Biochemist: The target is a DUF4911 domain-containing protein from the Cyanobacteriota/Melainabacteria group.

Target sequence: MDSFEVFLRVRKEDIVFICPYFEAFAGLVAIRTPKPEAGDFATIKLMISPDFKEDFNQLLASLKRKLNFEITEPPQA

Starting minibinder: MSAKMRRDKKIIKKVMKEAEKLAKEGKSPSEIVKTVVSLLKKNGISEEDVKTVKIMLTAVAKKLEASGKSPESMLEELRKALAFVALAANN

Predicted starting complex, target first:
């Protein structure tokens, strides 16, 4: 069963809300911490179980109504 | 701060107090979730936010019950979920 990945470009100030929001779902969503970047933004990688896809999409859409971040995906290799 | 955001924060305080009472009474995390969701709906929290909190807390309750942790452990996760409700909506 293949997980899928979502990348978020977030304001560093919002990490205190974004990371705990998804940490409740350990085992269904995995979070990689932001790598050090200069400036006000960081990238968060989320890896999501396919079985959680519908709930995850709802949770992500709900969070985006509250916080300003970008949902990015890596280009195809 | 908007009038809606201030009202939501008052509702969140009431809900948190009730959840603390239920935890002290030994209610399970799942029972606490049901009561919290019901109180948020009764007090006029948006259906979108209530649905999100229900998803969050249901997953947390399952994890805590499987681990055998006390109902007080639910309170920290509840504060995190209710902090989501307190956030201002994005334009």
């Amino acid at each position: 069963m293949d997980s899928f990945e979502v990348f978020l470009r977030v304001r560093k100030e919002d990490i205190v809300f974004i990371c705990p929001y998804f940490e409740a779902f350990a085992g269904l969503v995995a979070i990689r911490t932001p790598k050090p970047e200069a400036g006000d933004f960081a990238t968060i990688k989320l890896m999501i179980s396919p079985d959680f896809k519908e709930d995850f999409n709802q949770l992500l859409a709900s969070l985006k109504r509250k916080l300003n971040f970008e949902i990015t995906e890596p280009p195809q290799a | 701060m908007s009038a809606k955001m201030r009202r939501d924060k008052k509702i969140i305080k009431k809900v948190m107090k009730e959840a603390e009472k239920l935890a002290k009474e030994g209610k399970s995390p799942s029972e606490i979730v049901k009561t919290v969701v019901s109180l948020l709906k009764k007090n006029g929290i948006s259906e979108e936010d209530v649905k999100t909190v229900k998803i969050m807390l249901t997953a947390v309750a399952k994890k805590l019950e499987a681990s055998g942790k006390s109902p007080e452990s639910m309170l920290e996760e509840l504060r995190k979920a209710l902090a989501f409700v307190a956030l201002a909506a994005n334009n």

All structures and changes in binding here are predictions, not measurements.

What does the binder replacement T52→S do?

Structural biologist: T52, on binder helix 3, rests against target S62 and hydrogen-bonds to it. With serine, the modelled interaction gets weaker. No reliable pose emerges, but threonine's methyl group may supply useful packing.

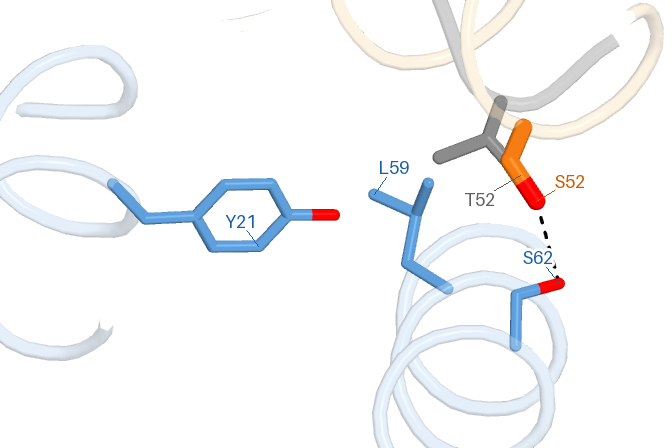
T52→S near target Y21, L59 and S62, with the old side chain gray, the new one orange and target residues blue. The close-ups each come from a single predicted structure, whose polar contacts are dashed; only those that persist from model to model count as bonds in the text.

Biochemist: And K80→R/N90→F?

Structural biologist: K80 on helix 4 grazes target P20, while loop residue N90 hydrogen-bonds to target K64, R65 and N68. The pair weakens the modelled interaction and leaves the pose uncertain. Losing asparagine's polar side chain could matter, though neither replacement is isolated.

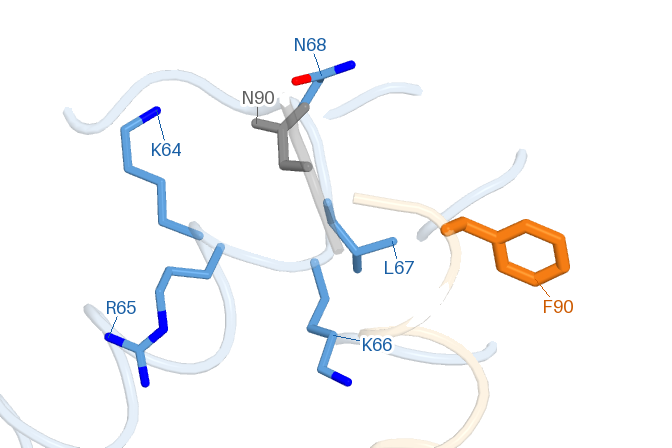
N90→F laid onto the earlier pose, beside target residues K64 through N68.

Biochemist: What about A88→L?

Structural biologist: This loop alanine only brushes target K66. The modelled interaction is weaker with leucine. There is no dependable structure to explain why, although crowding is possible.

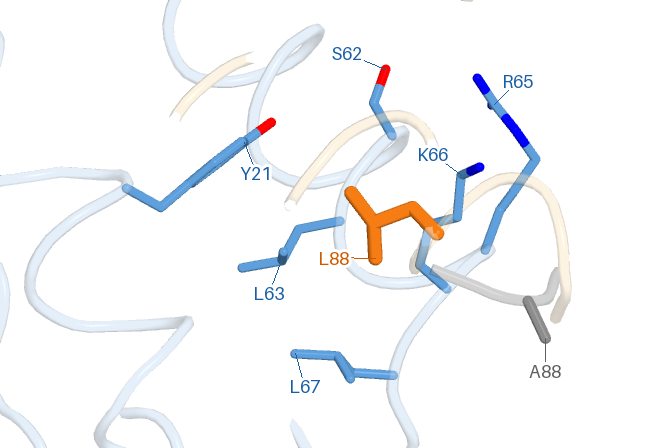
A88→L superimposed on the earlier pose, near target R65, K66 and L67.

Biochemist: How does D49→Q fare?

Structural biologist: D49 on helix 3 forms a salt bridge with target K66. The modelled interaction becomes far weaker. The variant cannot be placed reliably, but neutral glutamine cannot form that bridge, so the charge probably matters.

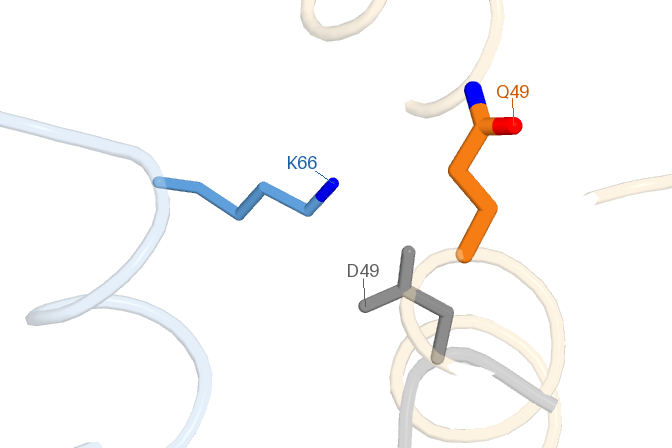
D49→Q beside target K66.

Biochemist: What happens with F84→I?

Structural biologist: F84 on helix 4 nestles among target Y21, S62, L63 and K66. Isoleucine greatly weakens the modelled interaction, leaving no trustworthy pose. A smaller, branched side chain probably cannot cover the same surface as the flat ring.

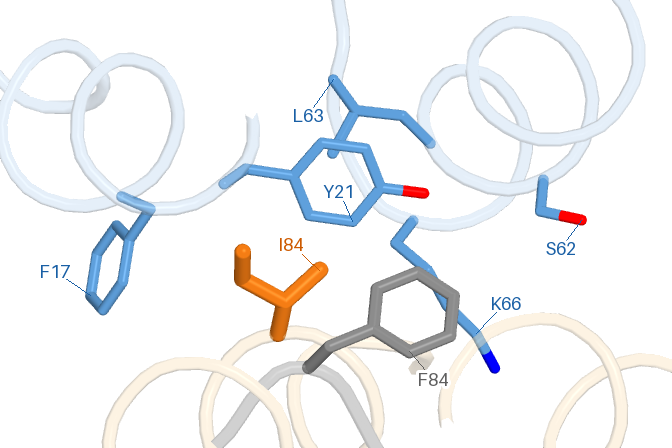
F84→I among target F17, Y21, S62, L63 and K66.

Biochemist: And A59→V?

Structural biologist: A59 on helix 3 touches target F25. The modelled interaction gets stronger, making this the best design so far, and V59 carries forward. Valine also reaches target F52, probably filling spare hydrophobic space, although binder V85 loses its backbone hydrogen bond to target K66.

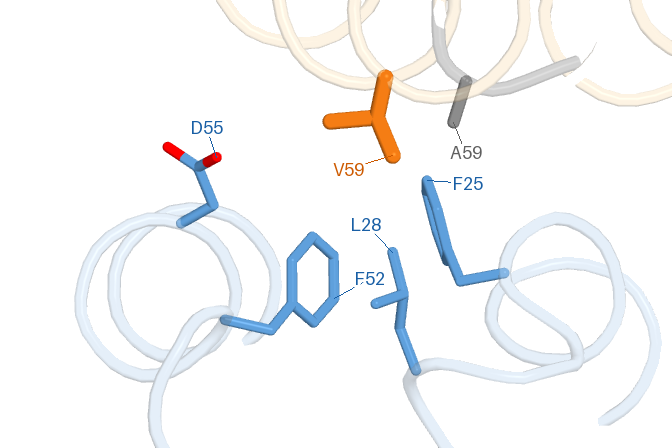
A59→V with target F25, L28, F52 and D55.

Biochemist: What does M56→L do?

Structural biologist: M56 on helix 3 lies against target Y21 and F25. Leucine gives a weaker modelled interaction. It keeps both neighbours and adds target L59, so the contacts don't explain the result. Flexible methionine may simply fit the rings better.

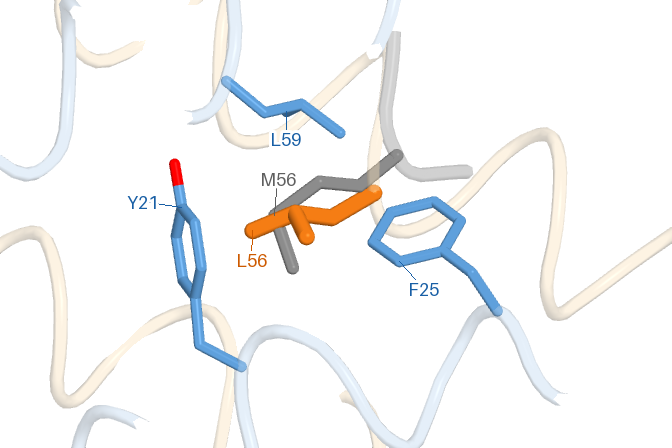
M56→L beside target Y21, F25 and L59.

Biochemist: How about V60→R?

Structural biologist: V60, also on helix 3, makes only glancing contact with target A24. The modelled interaction weakens, and the pose is unresolved. A long, charged side chain may be hard to accommodate beside this nonpolar spot.

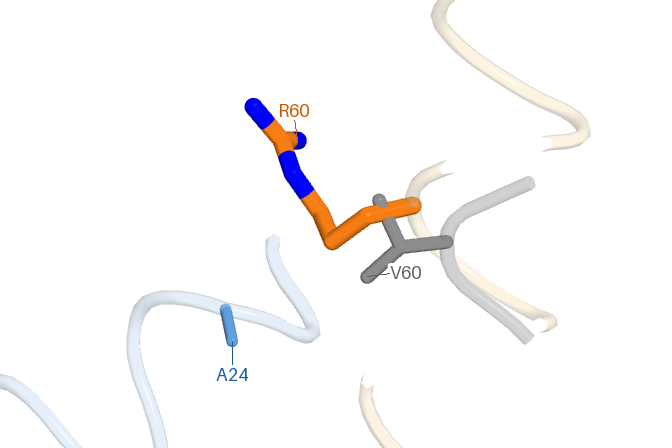
V60→R near target A24.

Biochemist: What comes of F84→K/L87→V?

Structural biologist: F84 meets target Y21, S62 and K66, and loop residue L87 covers target F17, K66 and L67. Together the replacements make the modelled interaction much weaker, with no credible placement. Putting charge into a greasy patch and shortening the leucine could both contribute.

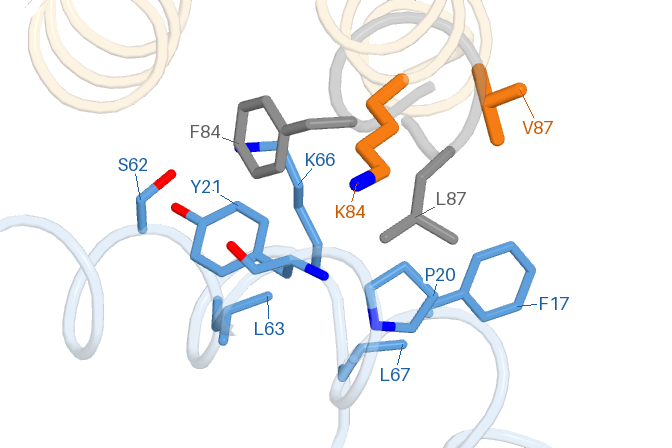
F84→K/L87→V with target F17, Y21, S62, K66 and L67.

Biochemist: And F84→Y?

Structural biologist: This adds a hydroxyl to the ring lying against target Y21, S62 and K66. The modelled interaction gets weaker, though less drastically than with isoleucine. The geometry is uncertain, but the site seems to prefer a ring without a polar tip.

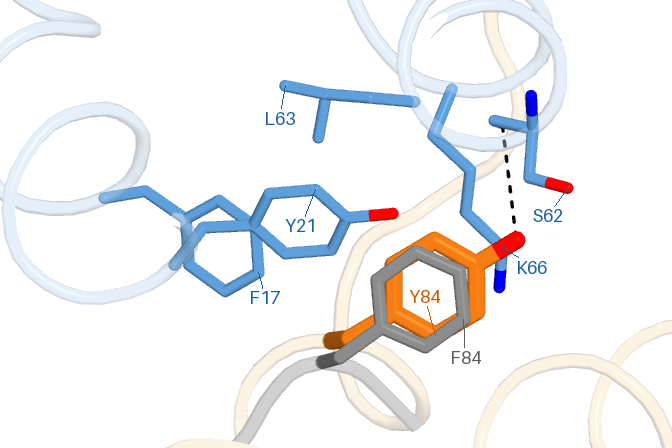
F84→Y among target F17, Y21, S62, L63 and K66.

Biochemist: What about E48→L/I55→K?

Structural biologist: On helix 3, E48 forms a salt bridge with target R65, and I55 sits against target D55, Q58 and L59. The modelled interaction weakens sharply, without a reliable pose. Removing an acid and adding a base may both be unfavorable near target R65 and K66, but their effects can't be separated.

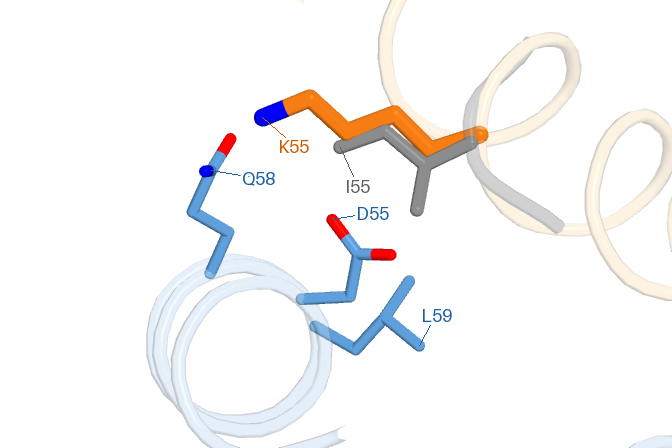
I55→K laid onto the earlier pose, with target D55, Q58 and L59.

Biochemist: How does K80→I turn out?

Structural biologist: K80 scarcely reaches target P20. Isoleucine strengthens the modelled interaction and joins V59 in the best design so far. It settles against P20, whose nonpolar ring probably suits a hydrophobic partner. Binder E77 also gains contact with target A24, and binder V85 regains its backbone bond.

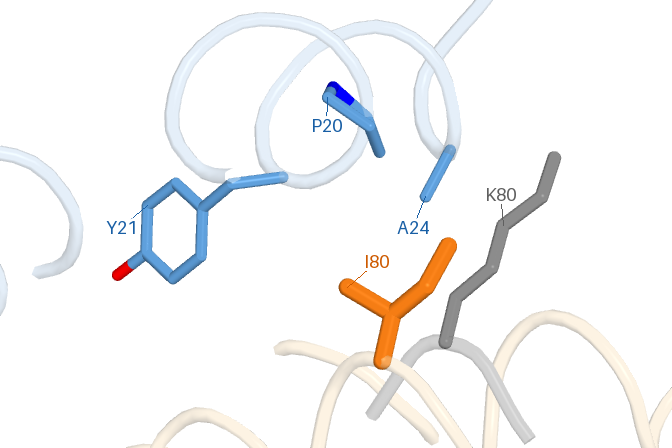
K80→I beside target P20, Y21 and A24.

Biochemist: And K51→S/F84→N?

Structural biologist: K51 on helix 3 skims target Q58, whereas F84 lies against target Y21, S62, L63 and K66. A far weaker modelled interaction results, with the pose undetermined. Earlier variants point toward the lost ring, though K51→S may contribute.

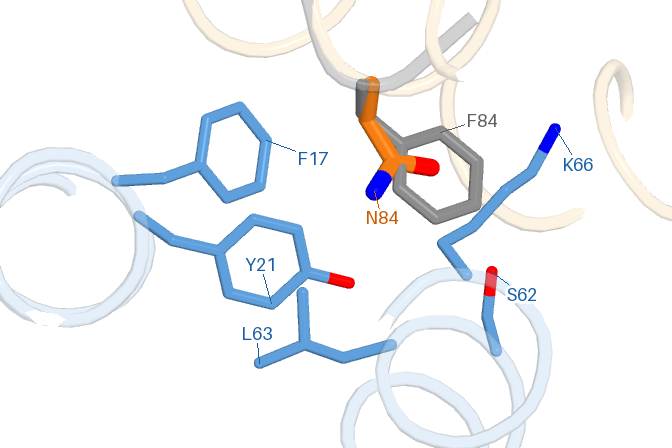
F84→N among target F17, Y21, S62, L63 and K66.

Biochemist: What does T52→S do in the best design so far?

Structural biologist: T52 still touches and hydrogen-bonds to target S62. Again the modelled interaction gets weaker, despite some new packing elsewhere. Serine keeps the hydrogen bond but loses the packing against S62, supporting the idea that the methyl group matters.

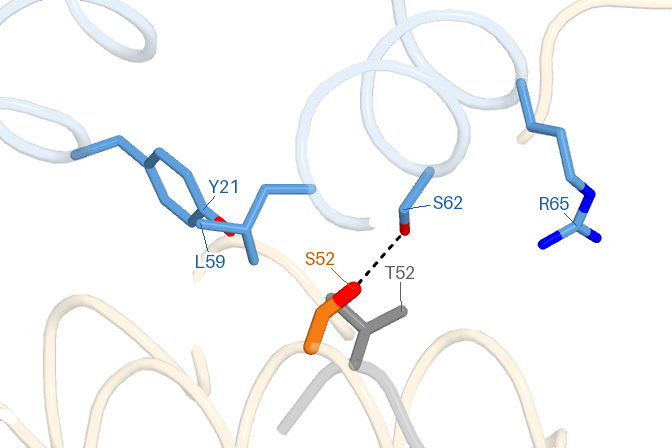
T52→S with target Y21, L59, S62 and R65.

Biochemist: What happens with I55→H/A89→D?

Structural biologist: I55 contacts target D55, Q58 and L59, while loop residue A89 lightly touches target R65 and K66. The modelled interaction grows stronger, and both replacements are kept. Histidine preserves the packing and hydrogen-bonds to target D55, and aspartate forms salt bridges with R65 and K66.

Elsewhere, binder D49 gains a bridge to target R65, and binder K63 and N90 gain hydrogen bonds to the target backbone, while binder V85 loses its bond. Better polar matching is the likely reason, but neither replacement can take the credit alone.

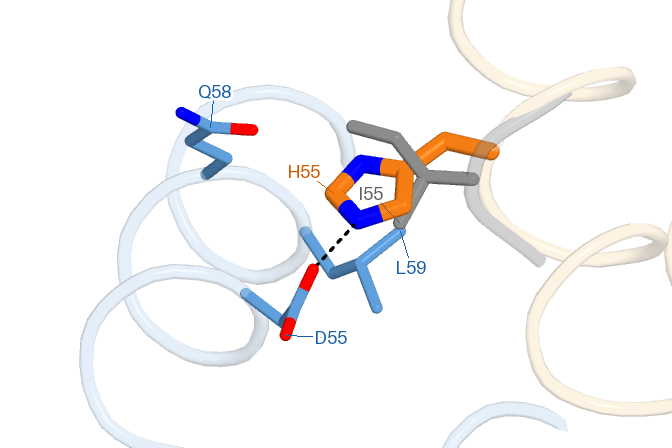
I55→H beside target D55, Q58 and L59.

Biochemist: How about F84→Y/L87→K?

Structural biologist: Both original residues lean on target F17 and K66, with F84 also reaching Y21 and S62. The modelled interaction is much weaker. K87 forms a salt bridge with target D14, but the binder shifts: Y84 leaves Y21 and S62, and binder T52 and H55 lose their hydrogen bonds. Added polarity in this hydrophobic patch probably disturbs the wider fit.

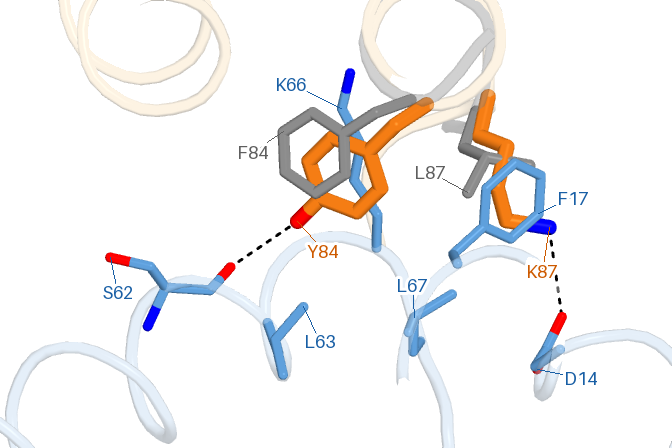
F84→Y/L87→K with the old binder laid onto the new pose, near target D14, F17, K66 and L67.

Biochemist: And H55→Y?

Structural biologist: Binder H55 hydrogen-bonds to target D55 and lies against it, Q58 and L59. Tyrosine makes the modelled interaction far weaker. Its contacts are the same, so they offer no explanation, though the larger ring might fit less comfortably.

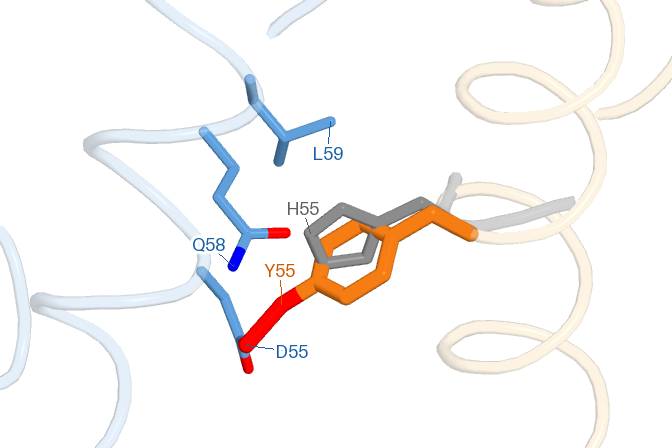
H55→Y beside target D55, Q58 and L59.

Biochemist: What does V59→Y do?

Structural biologist: Binder V59 sits against target F25 and F52. Here the modelled interaction weakens greatly. Tyrosine adds contact with target L28, but binder K63 and N90 lose hydrogen bonds to the backbone of target A24 and K64. The space apparently takes more than alanine but less than tyrosine.

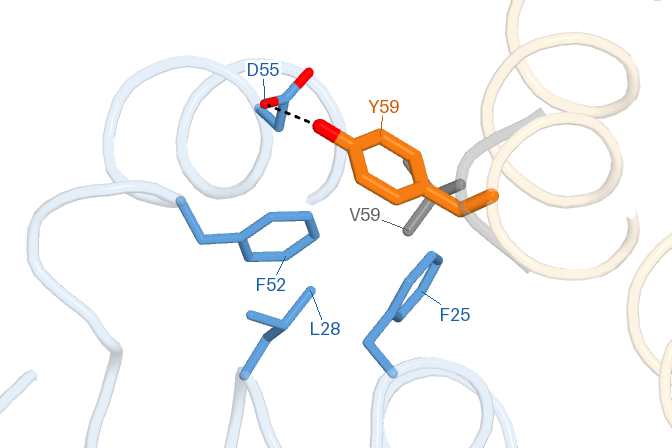
V59→Y with target F25, L28, F52 and D55.

Biochemist: Which design comes out best overall?

Structural biologist: The one carrying I55→H/A59→V/K80→I/A89→D. Its interface is confidently predicted, and its modelled interaction is far stronger than the starting design's.

Final sequence: MSAKMRRDKKIIKKVMKEAEKLAKEGKSPSEIVKTVVSLLKKNGISEEDVKTVKHMLTVVAKKLEASGKSPESMLEELRIALAFVALADNN

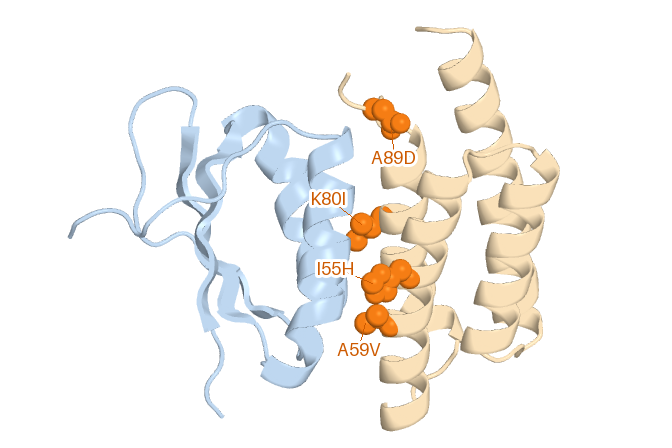
The final complex, with the target pale blue, the binder pale orange and side chains that differ from the start as orange spheres.

Biochemist: So what does this target want from a binder?

Structural biologist: The predictions favor a closely fitted hydrophobic centre: phenylalanine at binder position 84 and leucine at 87 around target F17, methionine at 56 against Y21 and F25, valine at 59 against F25 and F52, and isoleucine at 80 against P20.

Around that centre, they favor threonine at 52 for target S62, and aspartate at 49 for target R65 and K66. Histidine at 55, facing target D55, and aspartate at 89, facing those basic residues, are favored as a pair. Binder K63 and N90 supply hydrogen bonds to the target backbone.

The predictions argue against losing the ring at 84 or making it polar, neutralizing 49, trimming 52 to serine, putting tyrosine at 55 or 59, and adding arginine at 60 or leucine at 88. Extra contacts seem to help only when the surrounding fit survives.